# Substitutions in a minibinder against an archaeal phosphoesterase

Target, a phosphoesterase sequence from Candidatus Verstraetearchaeota archaeon: MLNARSLEKLKTLLILSDTHSTSLKQLPKQILDKLSEVDLVLHAGDHTEEGFYDELSSACKLYAVHGNMDSQELKHKLPRSLTIEVKGVKIGLTHPAEGGLPLGIEKRVISAFKDVDVIVYGHTHRASHSKRDNILLINPGSATGAFPALSKTYAILRVEDEKVSFEIIKV

Starting minibinder, 64 residues: MEVLYEHDLGDNRTAYLVRDEDGDVYVGLEVEDVFIKFEWDLSEVDLESWTEEEFIEFVEERLR

## The site

The binder's fourth strand pairs with the target strand running from Arg80 to Glu85. Binder Val34, Ile36, Phe38 and Trp40 cover a largely hydrophobic surface formed by target Tyr63, Leu78, Pro79, Leu82 and Ile84. Acidic binder residues meet the surrounding Lys61, Arg80 and Lys114, while the binder's second helix reaches target His76 and Lys77.

None of these designs has been made or assayed; all structures and binding effects are predictions. Each trial modifies the working design, the best one so far, and is compared with it.

## The paired strand and flanking loops

Trial 1 combines D22Y, E32W and R62T and gives a poorer predicted binder. The aromatic replacements lose the salt bridges to target Lys114 and Lys61, although Trp32 finds target Arg5. Thr62 gives up arginine's hydrogen bonds to target His76. Any of these polar losses could contribute, and the starting design stays.

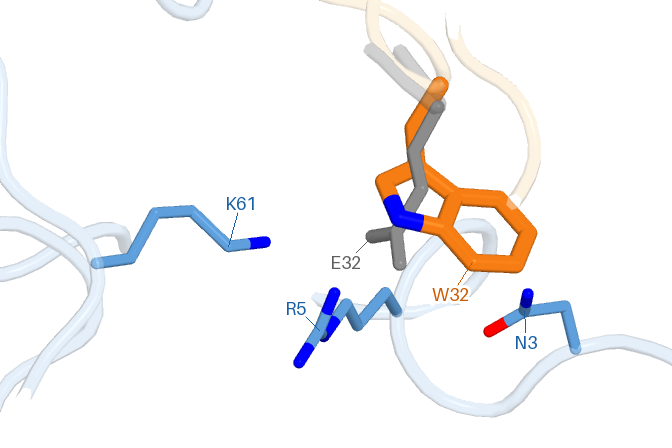
E32W, with the old side chain in gray, the new in orange, and target Asn3, Arg5 and Lys61 in blue. The close-ups each come from a single predicted structure, whose polar contacts are dashed; the description keeps to bonds found in a majority of the models.

In trial 2, with F35Y, W40F and D46E, the modelled interface improves. Binder Phe40 lies against target Leu78 and Pro79 as tryptophan does, exchanging a hydrogen bond to Lys77 for a backbone one to Arg80. Tyr35 keeps the backbone pairing with target Glu85, and position 46, in the first helix, makes no lasting contact. The smaller ring may seat the loop better, but its effect is not isolated. All three substitutions carry forward, despite a lost salt bridge between binder Glu32 and target Lys61.

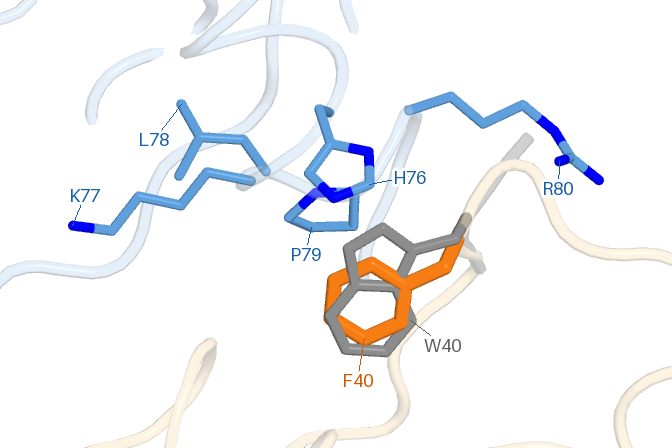
W40F beside target Lys77, Leu78, Pro79 and Arg80.

Trial 3 introduces D24G, E39L and D41E, and the modelled interaction gets weaker. Binder Leu39 preserves the strand pairing but no longer rests against target Ser81, and Phe40 loses its backbone bond to target Arg80. Glu41 retains aspartate's links to target His66 and Arg80. Gly24 drops a marginal contact with target Lys114 and may also loosen the binder's third strand.

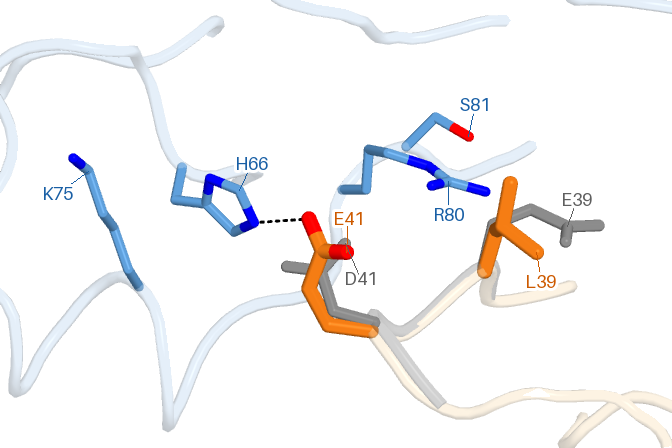
E39L and D41E with target His66, Arg80 and Ser81.

With K37R, D41N and E61R in trial 4, predicted binding is essentially unchanged, so they are not kept. Binder Asn41 still hydrogen-bonds to target His66 but, being neutral, loses the Arg80 salt bridge. Arg37 brings a like charge near target Lys114, and Arg61 leaves target His76. A new salt bridge from binder Asp20 to Lys114 may compensate.

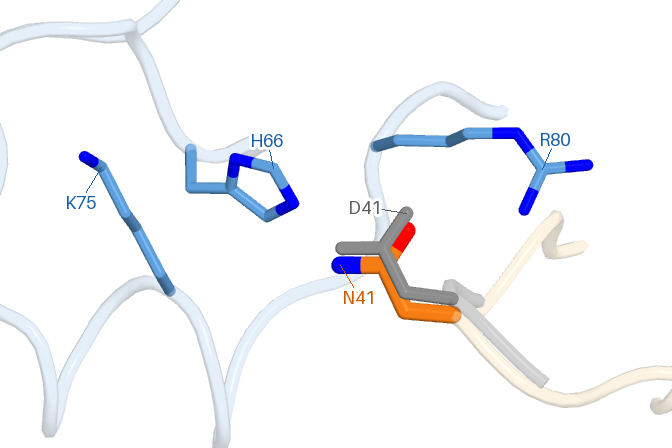
D41N with target His66, Lys75 and Arg80.

Trial 5, comprising D22E, V34R and R62I, yields a much poorer predicted binder. Glu22 keeps the salt bridge to target Lys114. Arg34 still touches target Ile84 but loses Val86 and approaches the positive Lys61, a plausible mismatch where valine offers a nonpolar surface. Ile62 cannot supply arginine's hydrogen bonds to target His76. The pairing of binder Tyr35 with target Glu85 also disappears, as does a salt bridge from binder Asp33 to target Lys87.

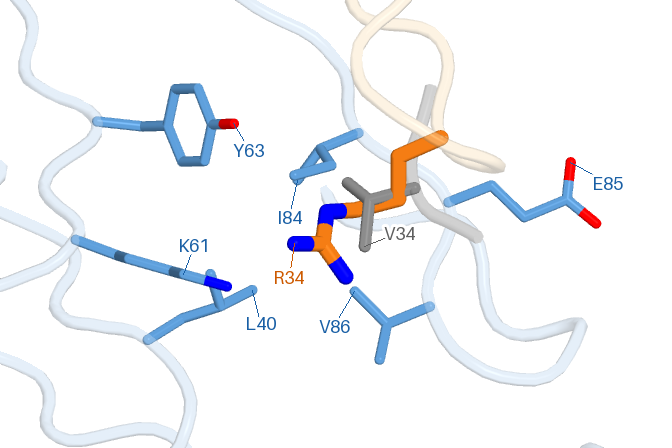
V34R among target Lys61, Tyr63, Ile84 and Val86.

D22N alone, in trial 6, leaves the modelled interaction about as strong and is not adopted. The binder loop's salt bridge to target Lys114 fades to a glancing contact, suggesting that this charge pair contributes little.

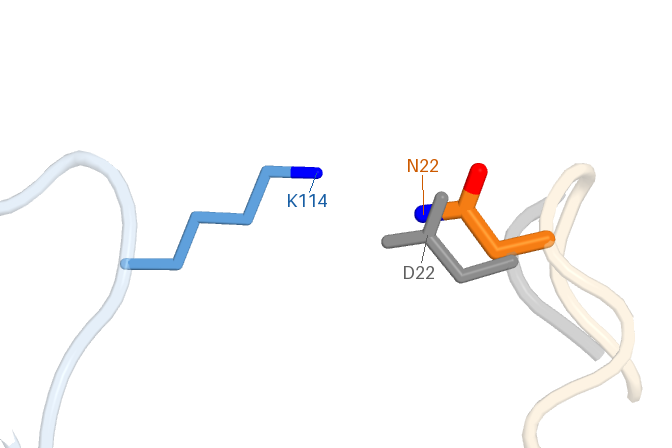
D22N opposite target Lys114.

Trial 7 makes K37V, E39A and F40E, and the modelled interface deteriorates sharply. The binder cannot be placed reliably, so its new contacts are unknown. A carboxylate should suit target Leu78 and Pro79 poorly compared with a phenyl ring, though removing the side chain of binder Glu39 from target Arg80 and Ser81 may also matter.

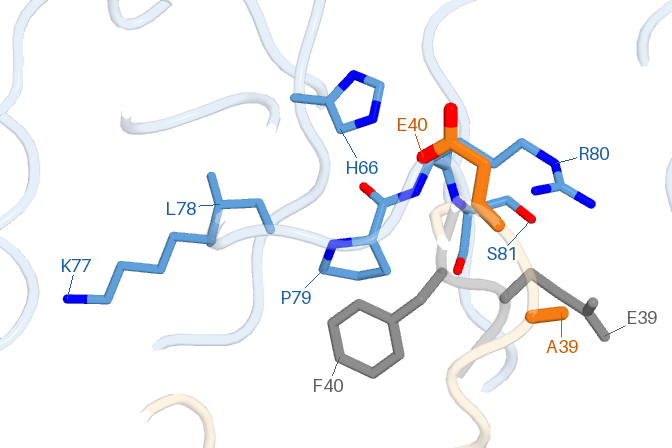
F40E and E39A laid onto the earlier design's pose, near target Leu78, Pro79, Arg80 and Ser81.

Trial 8 brings E32Y, F40Y and D41E, giving a comparable predicted binder that does not replace the working design. Tyr40 still covers target Leu78 and Pro79, though without the backbone bond to Arg80. Glu41 keeps the Arg80 salt bridge but loses the hydrogen bond to target His66, and Tyr32 merely grazes target Leu2. Another aromatic ring thus appears acceptable at position 40.

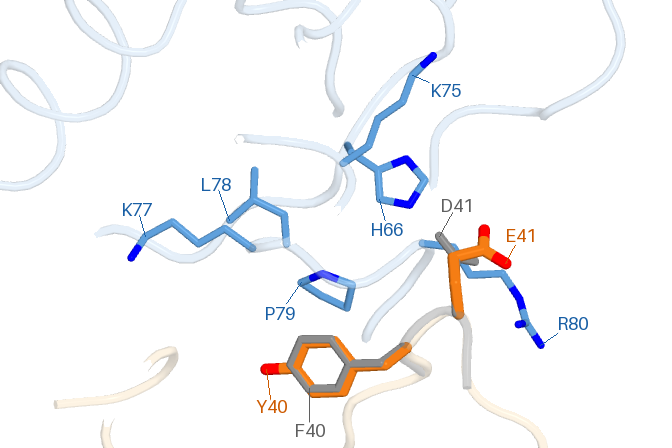
F40Y and D41E with target His66, Leu78, Pro79 and Arg80.

## The second helix and the surface around target Pro79

In trial 9, R62L weakens the modelled interaction. Binder Arg62 lies along target His76 and Lys77 and hydrogen-bonds to the histidine's backbone and side chain, whereas leucine only brushes these residues. Arginine's reach and polar tip seem useful here, which may also explain part of trials 1 and 5.

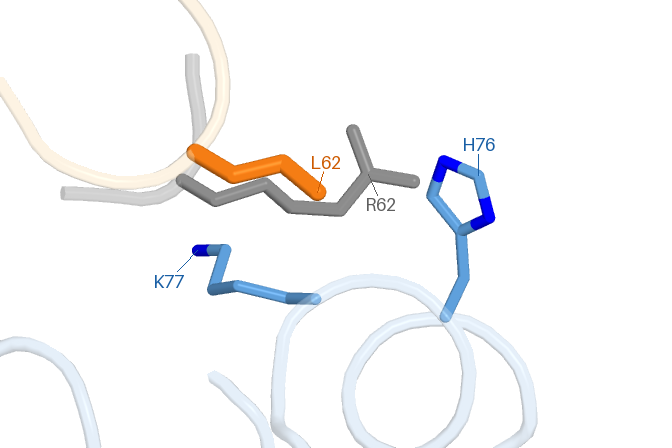
R62L beside target His76 and Lys77.

F38H, in trial 10, produces a far poorer predicted binder. Phe38 spans target Pro79 and Leu82 from the paired strand, but the smaller, more polar histidine keeps only Pro79. Hydrophobic coverage of Leu82 appears important, and the return of the salt bridge from binder Glu32 to target Lys61 does not make up for it.

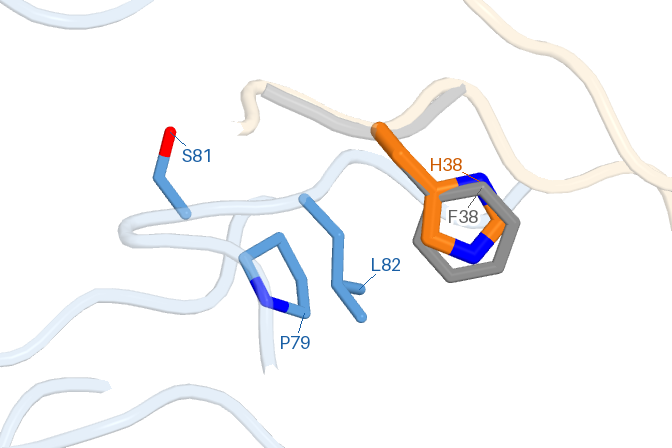
F38H with target Pro79, Ser81 and Leu82.

Trial 11 combines L29M, E39P and R62K, and the modelled interaction gets much weaker. No dependable bound arrangement emerges. Proline lacks the amide hydrogen used in strand pairing, so it probably disrupts the backbone bonding of position 39 with target Arg80 and Ser81. The other substitutions may add to the loss.

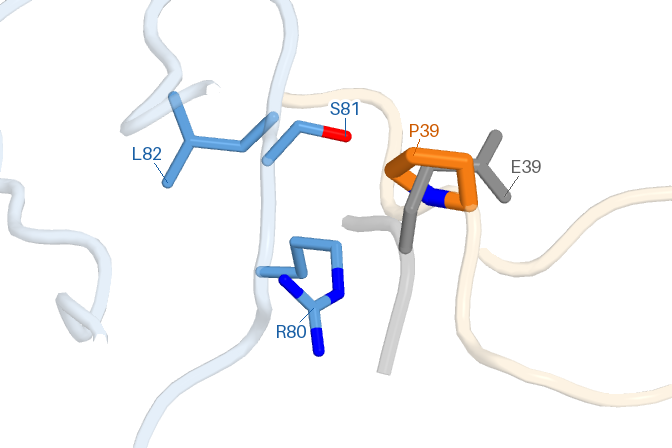
E39P beside target Arg80, Ser81 and Leu82.

With F40M alone in trial 12, the modelled interface deteriorates severely, leaving the binder's position uncertain. Methionine is hydrophobic but flexible, so the surface at target Leu78 and Pro79 seems to require a flat, rigid ring.

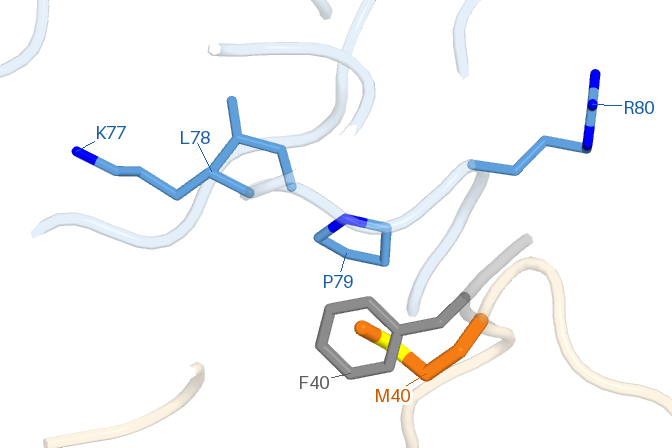
F40M near target Leu78, Pro79 and Arg80.

Trial 13 joins L29I and I36V to F40M and gives a much poorer predicted binder, again without a trustworthy placement. Valine could reduce the contact of binder Ile36 with target Tyr63, Leu82 and Ile84. However, F40M alone causes a large loss, so the other two cannot be judged.

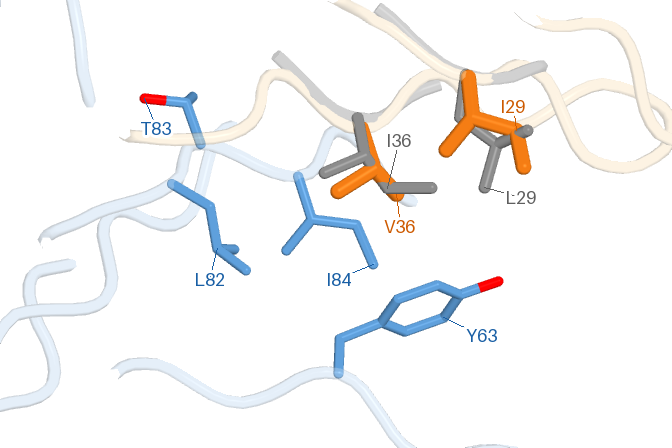
I36V and L29I laid onto the earlier design's pose, with target Tyr63, Leu82 and Ile84.

E61V, in trial 14, makes no appreciable difference to predicted binding and is not retained. In the working design, Glu61 only skims target His76, and valine makes no persistent contact. This helix position appears less important than its neighbor Arg62.

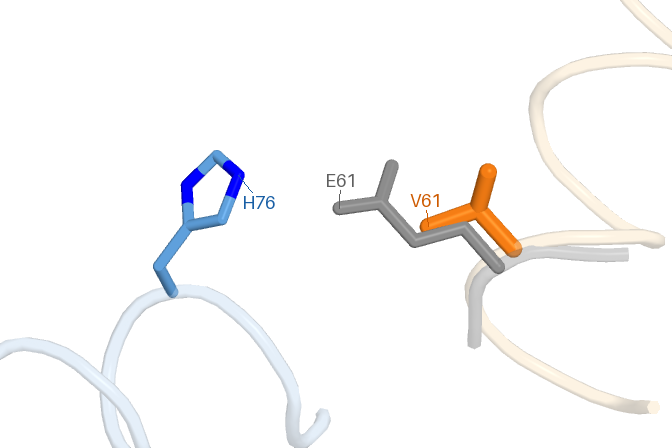
E61V near target His76.

## The strands near target Tyr63 and Ile84

Trial 15 makes V31A, and the modelled interaction gets stronger. Both side chains, on the binder's third strand, make only faint contact with target Tyr63, so local contacts do not explain the gain. Binder Glu32 regains its salt bridge to target Lys61, but that pair does not track the outcomes of trials 2 and 10. Ala31 enters the working design.

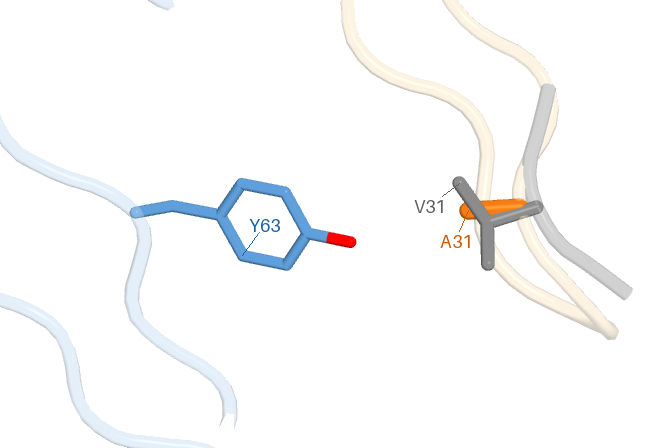
V31A beside target Tyr63.

Y35S, K37R and L42V, in trial 16, give a better predicted binder and all carry forward. Ser35 and Arg37 preserve the backbone pairing with target Glu85 and Thr83, while loop position 42 stays clear of the target. Binder Asp33 now rests against target Lys11 and binder Val34 against target Tyr63, and Glu39 shifts its packing from target Ser81 to Arg80. The strand may settle more favorably, although no single substitution can be credited.

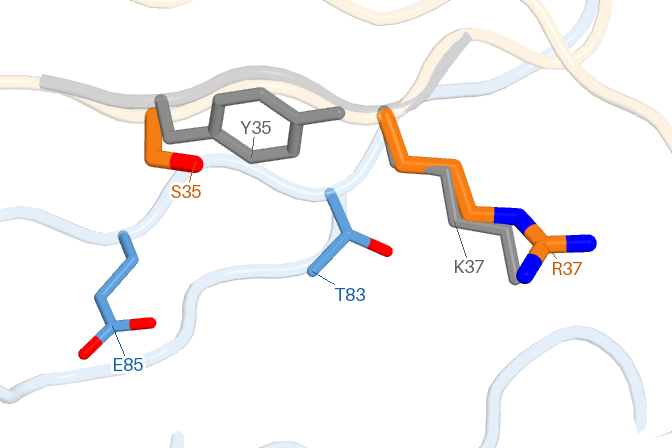
Y35S and K37R opposite target Glu85 and Thr83.

Trial 17 introduces I36L, F40A and E61W, and the modelled interface deteriorates greatly. Leu36 keeps the contacts with target Tyr63, Leu82 and Ile84, and Trp61 engages target His76 and Lys77 more closely. Ala40, however, loses target Leu78 and Pro79, and both it and binder Glu39 detach from target Arg80. Removal of the ring is the likeliest cause, consistent with trial 12.

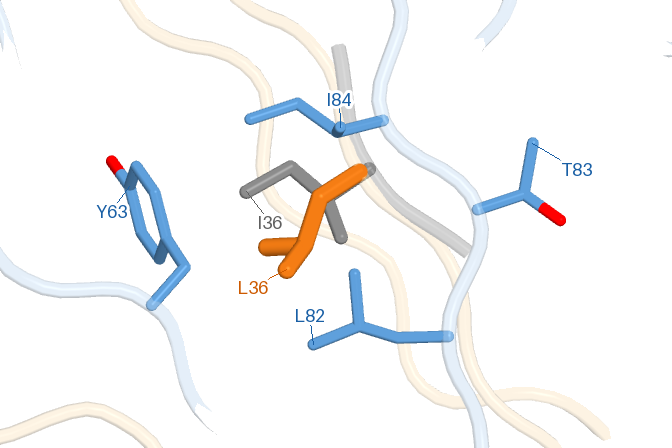
I36L among target Tyr63, Leu82 and Ile84.

## The complete interface

The best design comes from trial 16 and is a far better predicted binder than the start, with a confidently modelled interface. Its net substitutions are V31A, F35S, K37R, W40F, L42V and D46E.

Final sequence: MEVLYEHDLGDNRTAYLVRDEDGDVYVGLEAEDVSIRFEFDVSEVELESWTEEEFIEFVEERLR

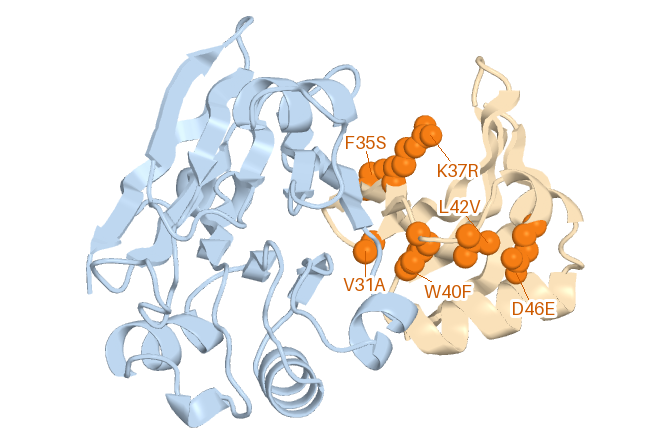
The final complex, with the target in pale blue, the binder in pale orange and side chains that differ from the start as orange spheres.

The predictions favor a binder strand that pairs with target Arg80 to Glu85 through the backbone of positions 35, 37 and 39. Nonpolar side chains at binder positions 34 and 36 cover the target's Tyr63, Leu82 and Ile84 patch. Phenylalanine at 38 spans target Pro79 and Leu82, and an aromatic ring at 40, phenylalanine in the best design, covers Leu78 and Pro79. Arginine is favored at 62, where it hydrogen-bonds to target His76, and alanine is preferred to valine at 31.

Binder positions 22 and 61 appear more forgiving, as does the charge at 41. The predictions argue against a nonaromatic residue at 40, histidine at 38 and leucine at 62. Less directly, because the evidence comes from combined substitutions, they also disfavor proline at 39 and a positive charge at 34.